Substitutions in an antibody against peptidyl-tRNA hydrolase

The target is peptidyl-tRNA hydrolase from Methanopyrus kandleri: MYKQVIVVRGDLKLSRGKLAAQVAHASLGAFLRAKESGAPVEEWLREGQKKVVLKCKDKEELLELHELAKRRGLPSFLVRDAGLTELEPGTVTCLGIGPEREEEIDRVTGDLPLLR

The starting antibody Fv, numbered sequentially along each chain, is: VH: QVQLVESGGGVVRPGRSLRLSCAASGFKQIFPDDNWVRQAPGKGLEWVAYIEEGGIEWYYRDSVKGRFTISRDDSKNTLYLQMNSLRTEDTAVYYCARYDESYDKDSGIRGYEIVWGLGTTVTVSS VL: DIVMTQSPLSLSVTPGEPASISCRSSQSLLSKTRSNFLDWYLQKPGHSPQLLIYLASELLSGVPDRFSGSGSGTEYTLKISRVEAEDVGVYYCMQFKKSTDTFGQGTKLEIK

This is the structural model for those sequences.
Amino acid sequence: MYKQVIVVRGDLKLSRGKLAAQVAHASLGAFLRAKESGAPVEEWLREGQKKVVLKCKDKEELLELHELAKRRGLPSFLVRDAGLTELEPGTVTCLGIGPEREEEIDRVTGDLPLLR
Amino acid sequence: QVQLVESGGGVVRPGRSLRLSCAASGFKQIFPDDNWVRQAPGKGLEWVAYIEEGGIEWYYRDSVKGRFTISRDDSKNTLYLQMNSLRTEDTAVYYCARYDESYDKDSGIRGYEIVWGLGTTVTVSS
Amino acid sequence: DIVMTQSPLSLSVTPGEPASISCRSSQSLLSKTRSNFLDWYLQKPGHSPQLLIYLASELLSGVPDRFSGSGSGTEYTLKISRVEAEDVGVYYCMQFKKSTDTFGQGTKLEIK
Repeated sequence: MYKQVIVVRGDLKLSRGKLAAQVAHASLGAFLRAKESGAPVEEWLREGQKKVVLKCKDKEELLELHELAKRRGLPSFLVRDAGLTELEPGTVTCLGIGPEREEEIDRVTGDLPLLR
Repeated sequence: QVQLVESGGGVVRPGRSLRLSCAASGFKQIFPDDNWVRQAPGKGLEWVAYIEEGGIEWYYRDSVKGRFTISRDDSKNTLYLQMNSLRTEDTAVYYCARYDESYDKDSGIRGYEIVWGLGTTVTVSS
Repeated sequence: DIVMTQSPLSLSVTPGEPASISCRSSQSLLSKTRSNFLDWYLQKPGHSPQLLIYLASELLSGVPDRFSGSGSGTEYTLKISRVEAEDVGVYYCMQFKKSTDTFGQGTKLEIK
């Protein structure tokens, strides 16, 4: 079973539409990176592109998760707001990880709660 | 095969400038994570600068802030370090280093590695 | 910034004997996800550095299993169960918990 995880910062106040756009950015970026590295993205696509959106506490935790994903060899993509949201331009907002086998992604994000 | 090759080192007087280049080949990544690390003669390794995902974030050690600028030219797959106001303390071999990742489709195992160049020597002397 | 302190700074070992290198950080390198943000590098004479161990204890592919890493928080150890001639060089620990990565001073390993 393959999945992709998107981690959003719980300390940011984004409208639903803006949050959705940031999550989409992270998902696409991580997918492209996975494809370039030779990962079996086709299996994830065939299985229905399972995505899970999780919440972390703040920017520090998000950046730590990014570094951990890199050390685990997981495809990942960090998203910076281009200034089209209610946030300050250049704000780091979310992180895409995968697609990859669920057990491998869980080594990085398995303790994080779902975004409600 | 992946490879990083530094160039642009030389001997200069204090206060002058140099631009180091790091040409990358064989990598699949569009948004690489690149570093400059230096080593003074007879001394240990010292991180200098980092550029994340082709330029989304960049960081410098305090002693070089305002004097050094890291950048990339994606069309040439080349990393740069512009070094201004050089000091004798900047004398070192300068390495570029890149995070590289791969996926082995047969085993299903992902690889992690940091690829280093061979270094280019900068000497700042009066 | 996080200061990394290595001990010993120099080590002379008889071939076939074990070696142990310590690394201490001024702040905890343990992440909220319980991973230790520390890597070990080896720089062989005349060569660029090479990664040996990542996340304190994970051997990089192709590194002989006589190498091991352990530790958590502020104290870390690299061990070589049987030193071989090819193991000669300078060993560095490096923290990456902050965006301003820092190296230890290095430990030079020589053969007696």

Every structure and every effect on binding described here comes from computational prediction, not measurement.

Round 1 changes heavy-chain glutamate 101 to proline, in CDR-H3, and the prediction is an improvement on the starting design. The glutamate only grazes target Arg33, Ser37 and the loop from Gly73 to Pro75, and the proline makes no lasting contact, so contacts do not explain the gain. Proline restricts the backbone and may steady the antibody loop. This variant becomes the parent sequence.

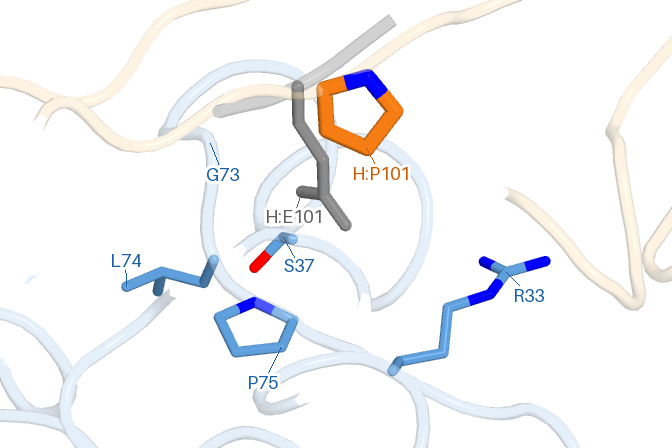
Heavy-chain glutamate 101 (gray, old) to proline (orange, new), with target Arg33, Ser37 and Gly73 to Pro75 in blue. These views use one predicted model apiece and draw its polar contacts as dashes; the text goes by what most predictions agree on, which may be fewer bonds.

In round 2, heavy-chain arginine 110 to histidine, also in CDR-H3, keeps predicted binding steady. Histidine preserves the hydrogen bond to the backbone of target Gly73 and replaces the salt bridge to target Glu100 with a hydrogen bond, suggesting that a full positive charge is unnecessary here. The parent sequence keeps arginine.

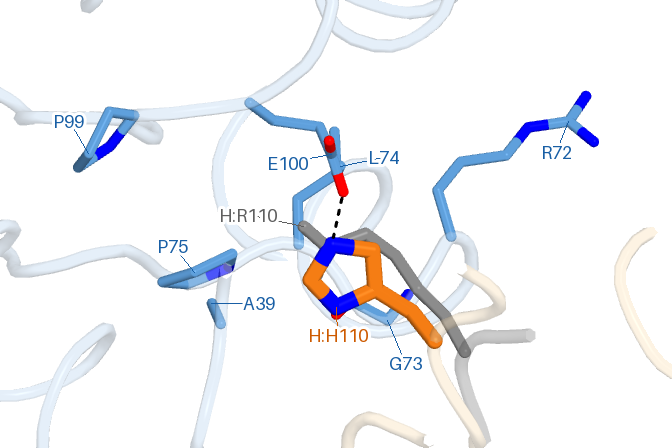
Heavy-chain arginine 110 to histidine, beside target Gly73, Leu74, Pro75 and Glu100.

Round 3 combines heavy-chain glutamate 53 to tyrosine, glutamate 57 to tryptophan and arginine 110 to glutamate with light-chain phenylalanine 37 to asparagine; predicted affinity matches the parent sequence. In CDR-H2, Tyr53 gives up a salt bridge to target Arg33 and hydrogen bonds to His66 and Leu78, while Trp57 trades a salt bridge to target Lys59 for broad packing that includes Leu63, Leu78 and Pro89. Heavy-chain Glu110 loses the pairing with target Glu100, and light-chain Asn37 hydrogen-bonds to target Glu64 where the ring had packed. Gains and losses may cancel, and none of these substitutions is kept.

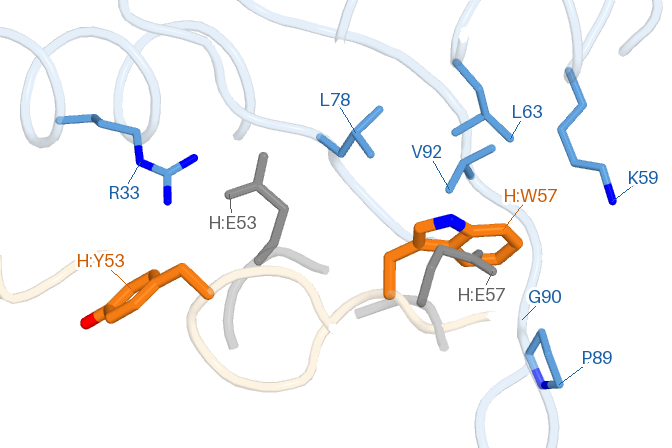
Heavy-chain glutamate 57 to tryptophan and glutamate 53 to tyrosine, with target Arg33, Lys59, Leu78 and Val92.

For round 4's variant, heavy-chain tryptophan 58 to lysine, the modelled interface binds no differently. This CDR-H2 tryptophan only brushes target Arg80, and lysine finds no stable partner, so there seems little to lose or gain. The parent sequence stands.

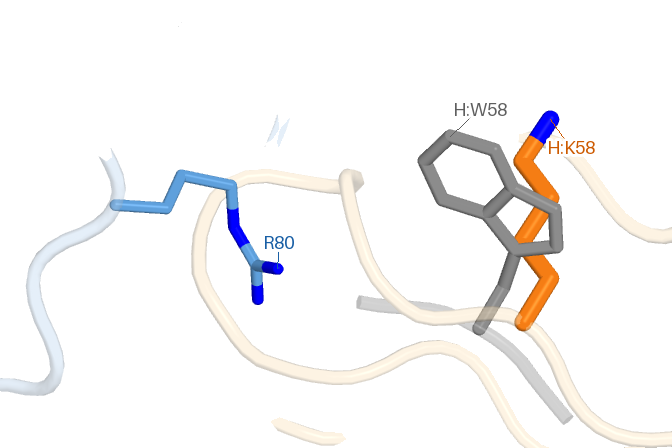
Heavy-chain tryptophan 58 to lysine, near target Arg80.

What light-chain phenylalanine 96 to tyrosine does in round 5 is improve predicted binding slightly. The CDR-L3 ring still rests against Glu67 and Arg71 on a target helix, and now also hydrogen-bonds to Arg71. The added hydroxyl probably helps by supplying a polar contact without sacrificing packing. Tyrosine joins the parent sequence.

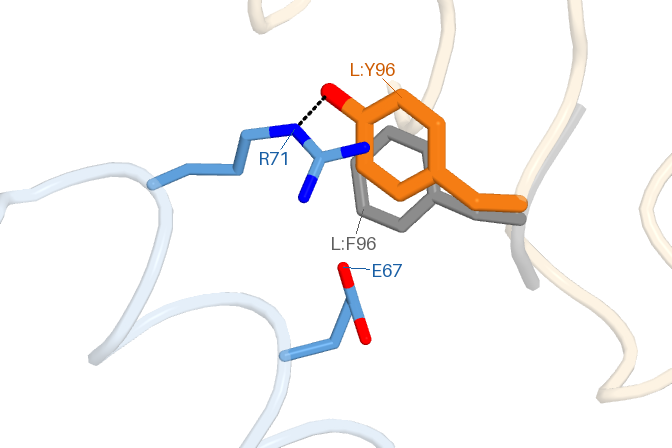
Light-chain phenylalanine 96 to tyrosine, with target Glu67 and Arg71.

After heavy-chain arginine 110 to histidine returns in round 6, the antibody is expected to bind as before. Histidine retains the packing against target Gly73, Leu74, Pro75 and Glu100, and a hydrogen bond to Glu100 again appears to stand in for the salt bridge. It is not carried forward.

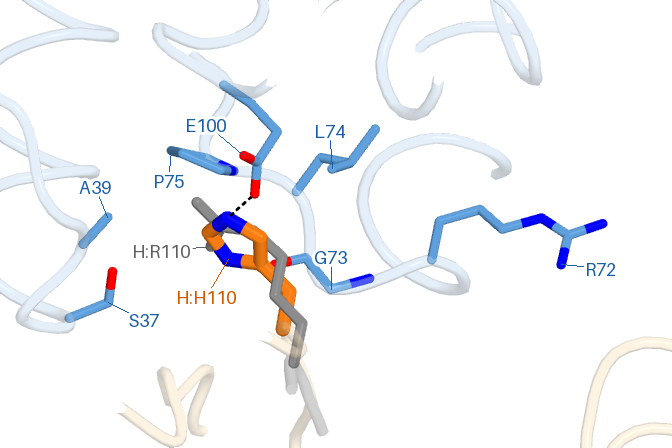
Heavy-chain arginine 110 to histidine, against target Gly73 to Pro75 and Glu100.

Round 7 changes light-chain aspartate 39 to serine, in CDR-L1, and the prediction is a large regression from the parent sequence. Aspartate forms a salt bridge with target Arg71, which the short, neutral serine hardly reaches. Antibody aromatic rings surround that arginine, so the likely cost is a partly enclosed positive charge left without its counter-charge. The salt bridge from heavy-chain Asp33 to target Lys70 also disappears. The parent sequence keeps aspartate.

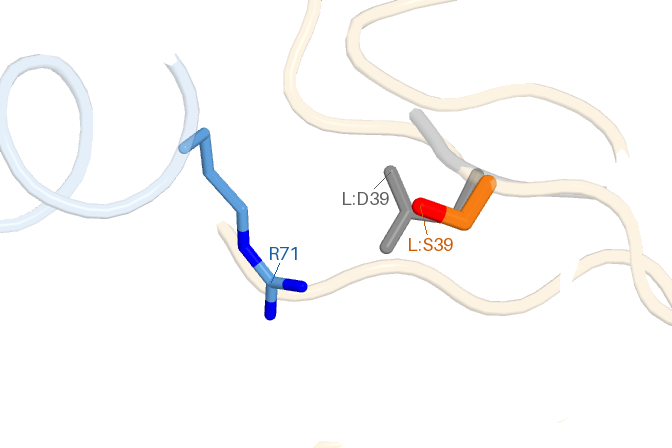
Light-chain aspartate 39 to serine, with target Arg71.

In round 8, heavy-chain isoleucine 109 to arginine leaves computed binding level. Neither side chain at this CDR-H3 position holds a contact with the target, which may be why such different chemistry is tolerated. Isoleucine stays.

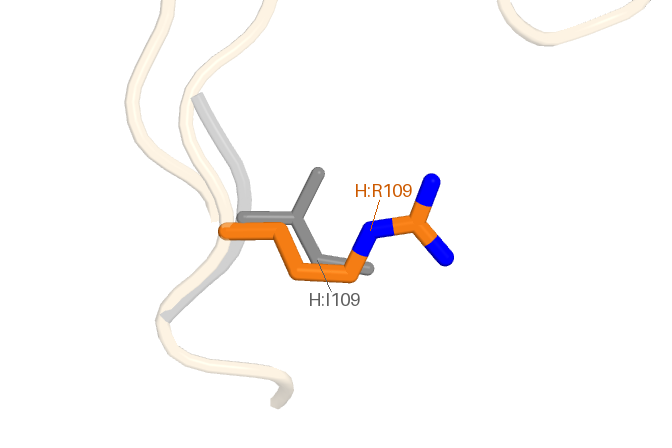
Heavy-chain isoleucine 109 to arginine, with no target residue near enough to draw.

Round 9 takes heavy-chain isoleucine 56 to serine, in CDR-H2; predicted affinity is unchanged. Isoleucine lies along target Leu78, Val79 and Arg80, with its backbone hydrogen-bonded to Arg80, whereas serine only skims that arginine. Heavy-chain Glu52 and Glu57 pick up contacts with target Arg80 and may compensate. The substitution is set aside.

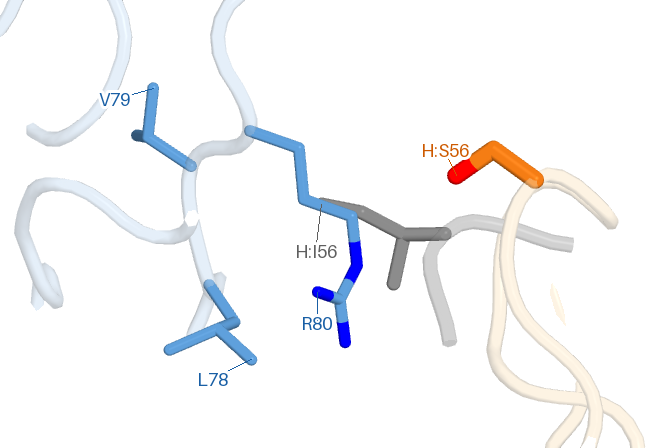
Heavy-chain isoleucine 56 to serine, alongside target Leu78, Val79 and Arg80.

For round 10's variant, light-chain serine 35 to isoleucine, the modelled interface binds worse. Both CDR-L1 side chains sit against target Leu68, so the local contacts do not explain the loss. Farther away, heavy-chain Glu53 loses its hydrogen bonds to target His66 and the Leu78 backbone. One possibility is that the bulkier, branched residue shifts how the antibody sits on the helix. Serine is retained.

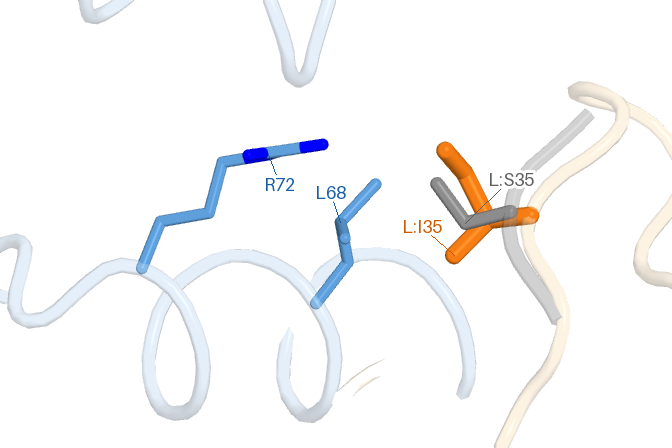
Light-chain serine 35 to isoleucine, with target Leu68 and Arg72.

Round 11 brings together heavy-chain isoleucine 30 to lysine, phenylalanine 31 to histidine, isoleucine 109 to arginine and arginine 110 to histidine, and what they do to predicted binding is essentially nothing. In CDR-H1, positions 30 and 31 lose backbone hydrogen bonds to target Glu36 and Arg33, along with packing against target Phe77. Heavy-chain Arg109 stays unengaged, and His110 again hydrogen-bonds to target Glu100. The lost CDR-H1 contacts seem to contribute little, although they are not tested alone. The parent sequence is unchanged.

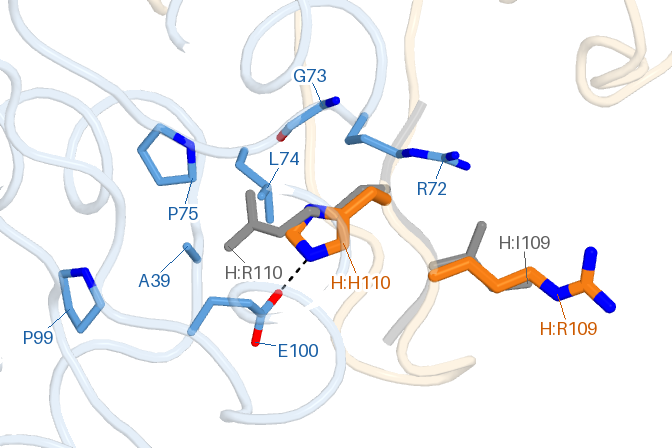
Heavy-chain arginine 110 to histidine and isoleucine 109 to arginine, with target Gly73, Leu74 and Glu100.

After light-chain lysine 32 to threonine in round 12, the antibody is expected to bind about as tightly as before. This CDR-L1 lysine leans on target Glu61 but lies near the like charge of target Lys57. Threonine removes that repulsion and hydrogen-bonds to target Glu61 and Glu64. It also removes a positive charge from an acidic neighborhood, which may even out the trade. Lysine stays.

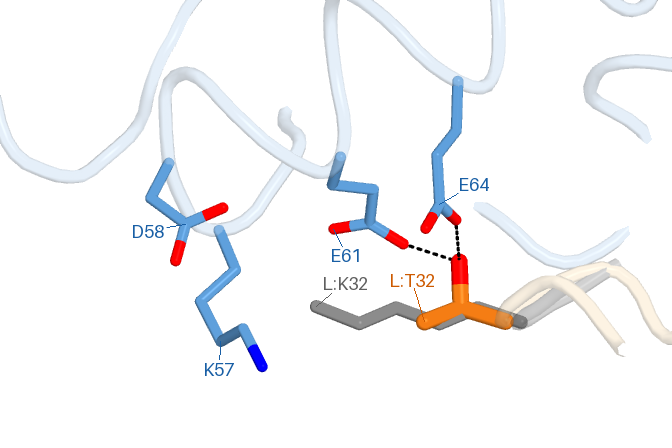
Light-chain lysine 32 to threonine, among target Lys57, Asp58, Glu61 and Glu64.

Round 13 changes heavy-chain glutamate 52 to aspartate, serine 102 to tyrosine, isoleucine 109 to arginine and arginine 110 to histidine, and the prediction is no change from the parent sequence. In CDR-H2, the shorter Asp52 loses a hydrogen bond to target His66 and a salt bridge to target Lys70. In CDR-H3, Tyr102 only grazes target Ser37, and His110 packs against target Glu100 without the salt bridge. Heavy-chain Arg109 now pairs with target Glu104 but approaches the target's positive Arg101 and Arg107. These effects may offset one another, and nothing is carried forward.

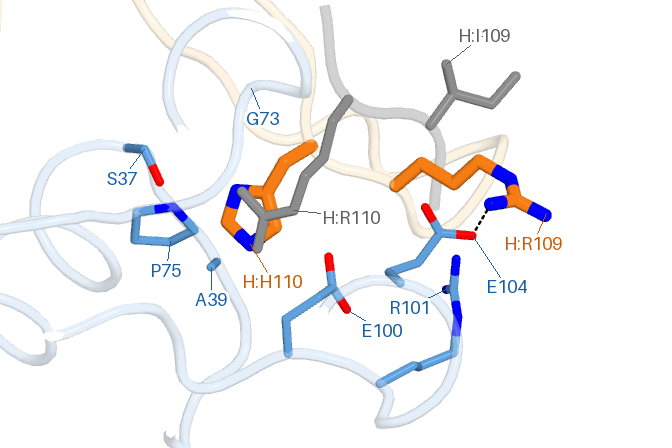
Heavy-chain arginine 110 to histidine and isoleucine 109 to arginine, with target Glu100, Arg101 and Glu104.

In round 14, heavy-chain arginine 110 to isoleucine holds predicted binding steady. The hydrogen bond to target Gly73 and the salt bridge to Glu100 both go, and isoleucine nestles against target Ser37, Ala39, Gly73 and Pro75. Nonpolar packing apparently serves about as well as polar bonding here. The parent sequence keeps arginine.

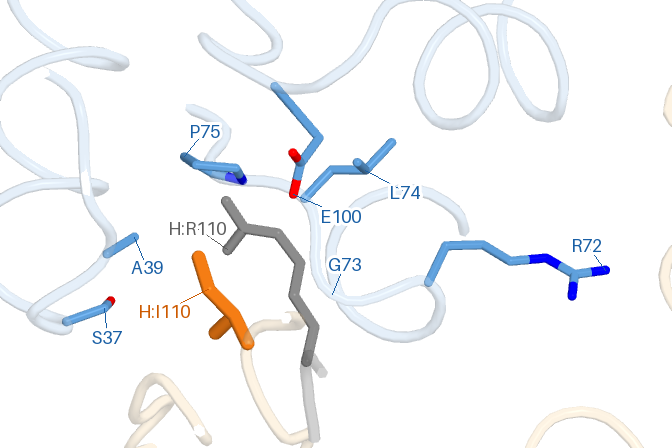
Heavy-chain arginine 110 to isoleucine, with target Ser37, Ala39, Gly73, Pro75 and Glu100.

Round 15 combines heavy-chain tyrosine 99 to threonine and serine 102 to tyrosine with light-chain serine 31 to threonine and threonine 33 to isoleucine; predicted affinity rises slightly over the parent sequence. In CDR-L1, Thr31 packs against target Glu64, which serine scarcely reached, and Ile33 extends the old contact with target Leu68 across Glu61, Glu64 and Leu65. In CDR-H3, Thr99 loses the tyrosine's packing and hydrogen bond to target Lys70, while Tyr102 merely brushes target Gly73. Fuller coverage of the helix is a plausible source of the gain, but no single substitution can be credited. All four are kept.

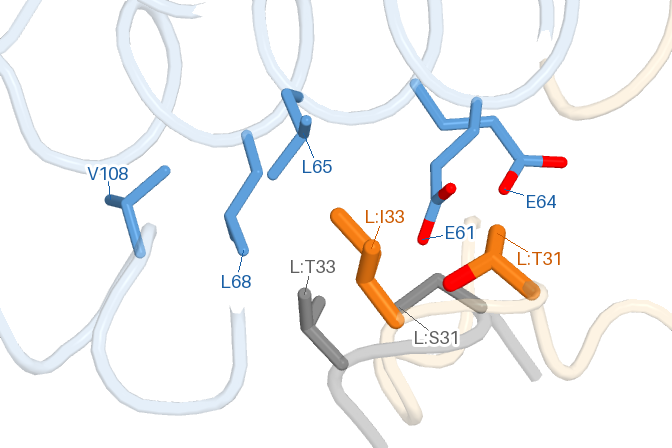
Light-chain threonine 33 to isoleucine and serine 31 to threonine, with target Glu61, Glu64, Leu65 and Leu68.

The best design overall carries heavy-chain Thr99, Pro101 and Tyr102 with light-chain Thr31, Ile33 and Tyr96. It is predicted to bind far better than the starting antibody, with moderate confidence in the modelled interface.

Its sequence is: VH: QVQLVESGGGVVRPGRSLRLSCAASGFKQIFPDDNWVRQAPGKGLEWVAYIEEGGIEWYYRDSVKGRFTISRDDSKNTLYLQMNSLRTEDTAVYYCARTDPYYDKDSGIRGYEIVWGLGTTVTVSS VL: DIVMTQSPLSLSVTPGEPASISCRSSQSLLTKIRSNFLDWYLQKPGHSPQLLIYLASELLSGVPDRFSGSGSGTEYTLKISRVEAEDVGVYYCMQYKKSTDTFGQGTKLEIK

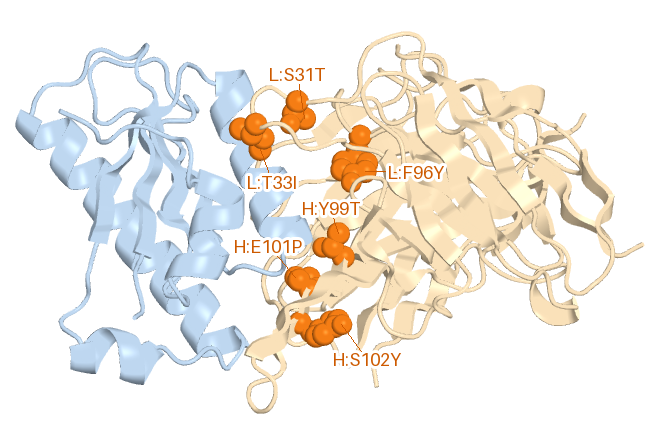
The whole final complex, with the target pale blue, the antibody pale orange and side chains that differ from the start as orange spheres.

The predictions favor a binder that grips the target helix running from Glu60 to Arg72, above all at Arg71. That arginine is best served by an acidic partner at light-chain 39 and by surrounding aromatic rings, here light-chain Tyr54 and Tyr96 and heavy-chain Tyr112, with tyrosine slightly preferred to phenylalanine at 96. Beside target Leu68, small serine is favored at light-chain 35. Threonine and isoleucine at light-chain 31 and 33 appear to suit the helix face, though their support comes only from a combined change. Proline is favored over glutamate at heavy-chain 101, perhaps for loop shape.

Heavy-chain 56, 58, 109 and 110 and light-chain 32 tolerate the replacements tried without predicted benefit, so a visible contact, even a salt bridge, need not be an important one. What the predictions warn against is removing the counter-charge to target Arg71 or placing a bulky, branched side chain at light-chain 35.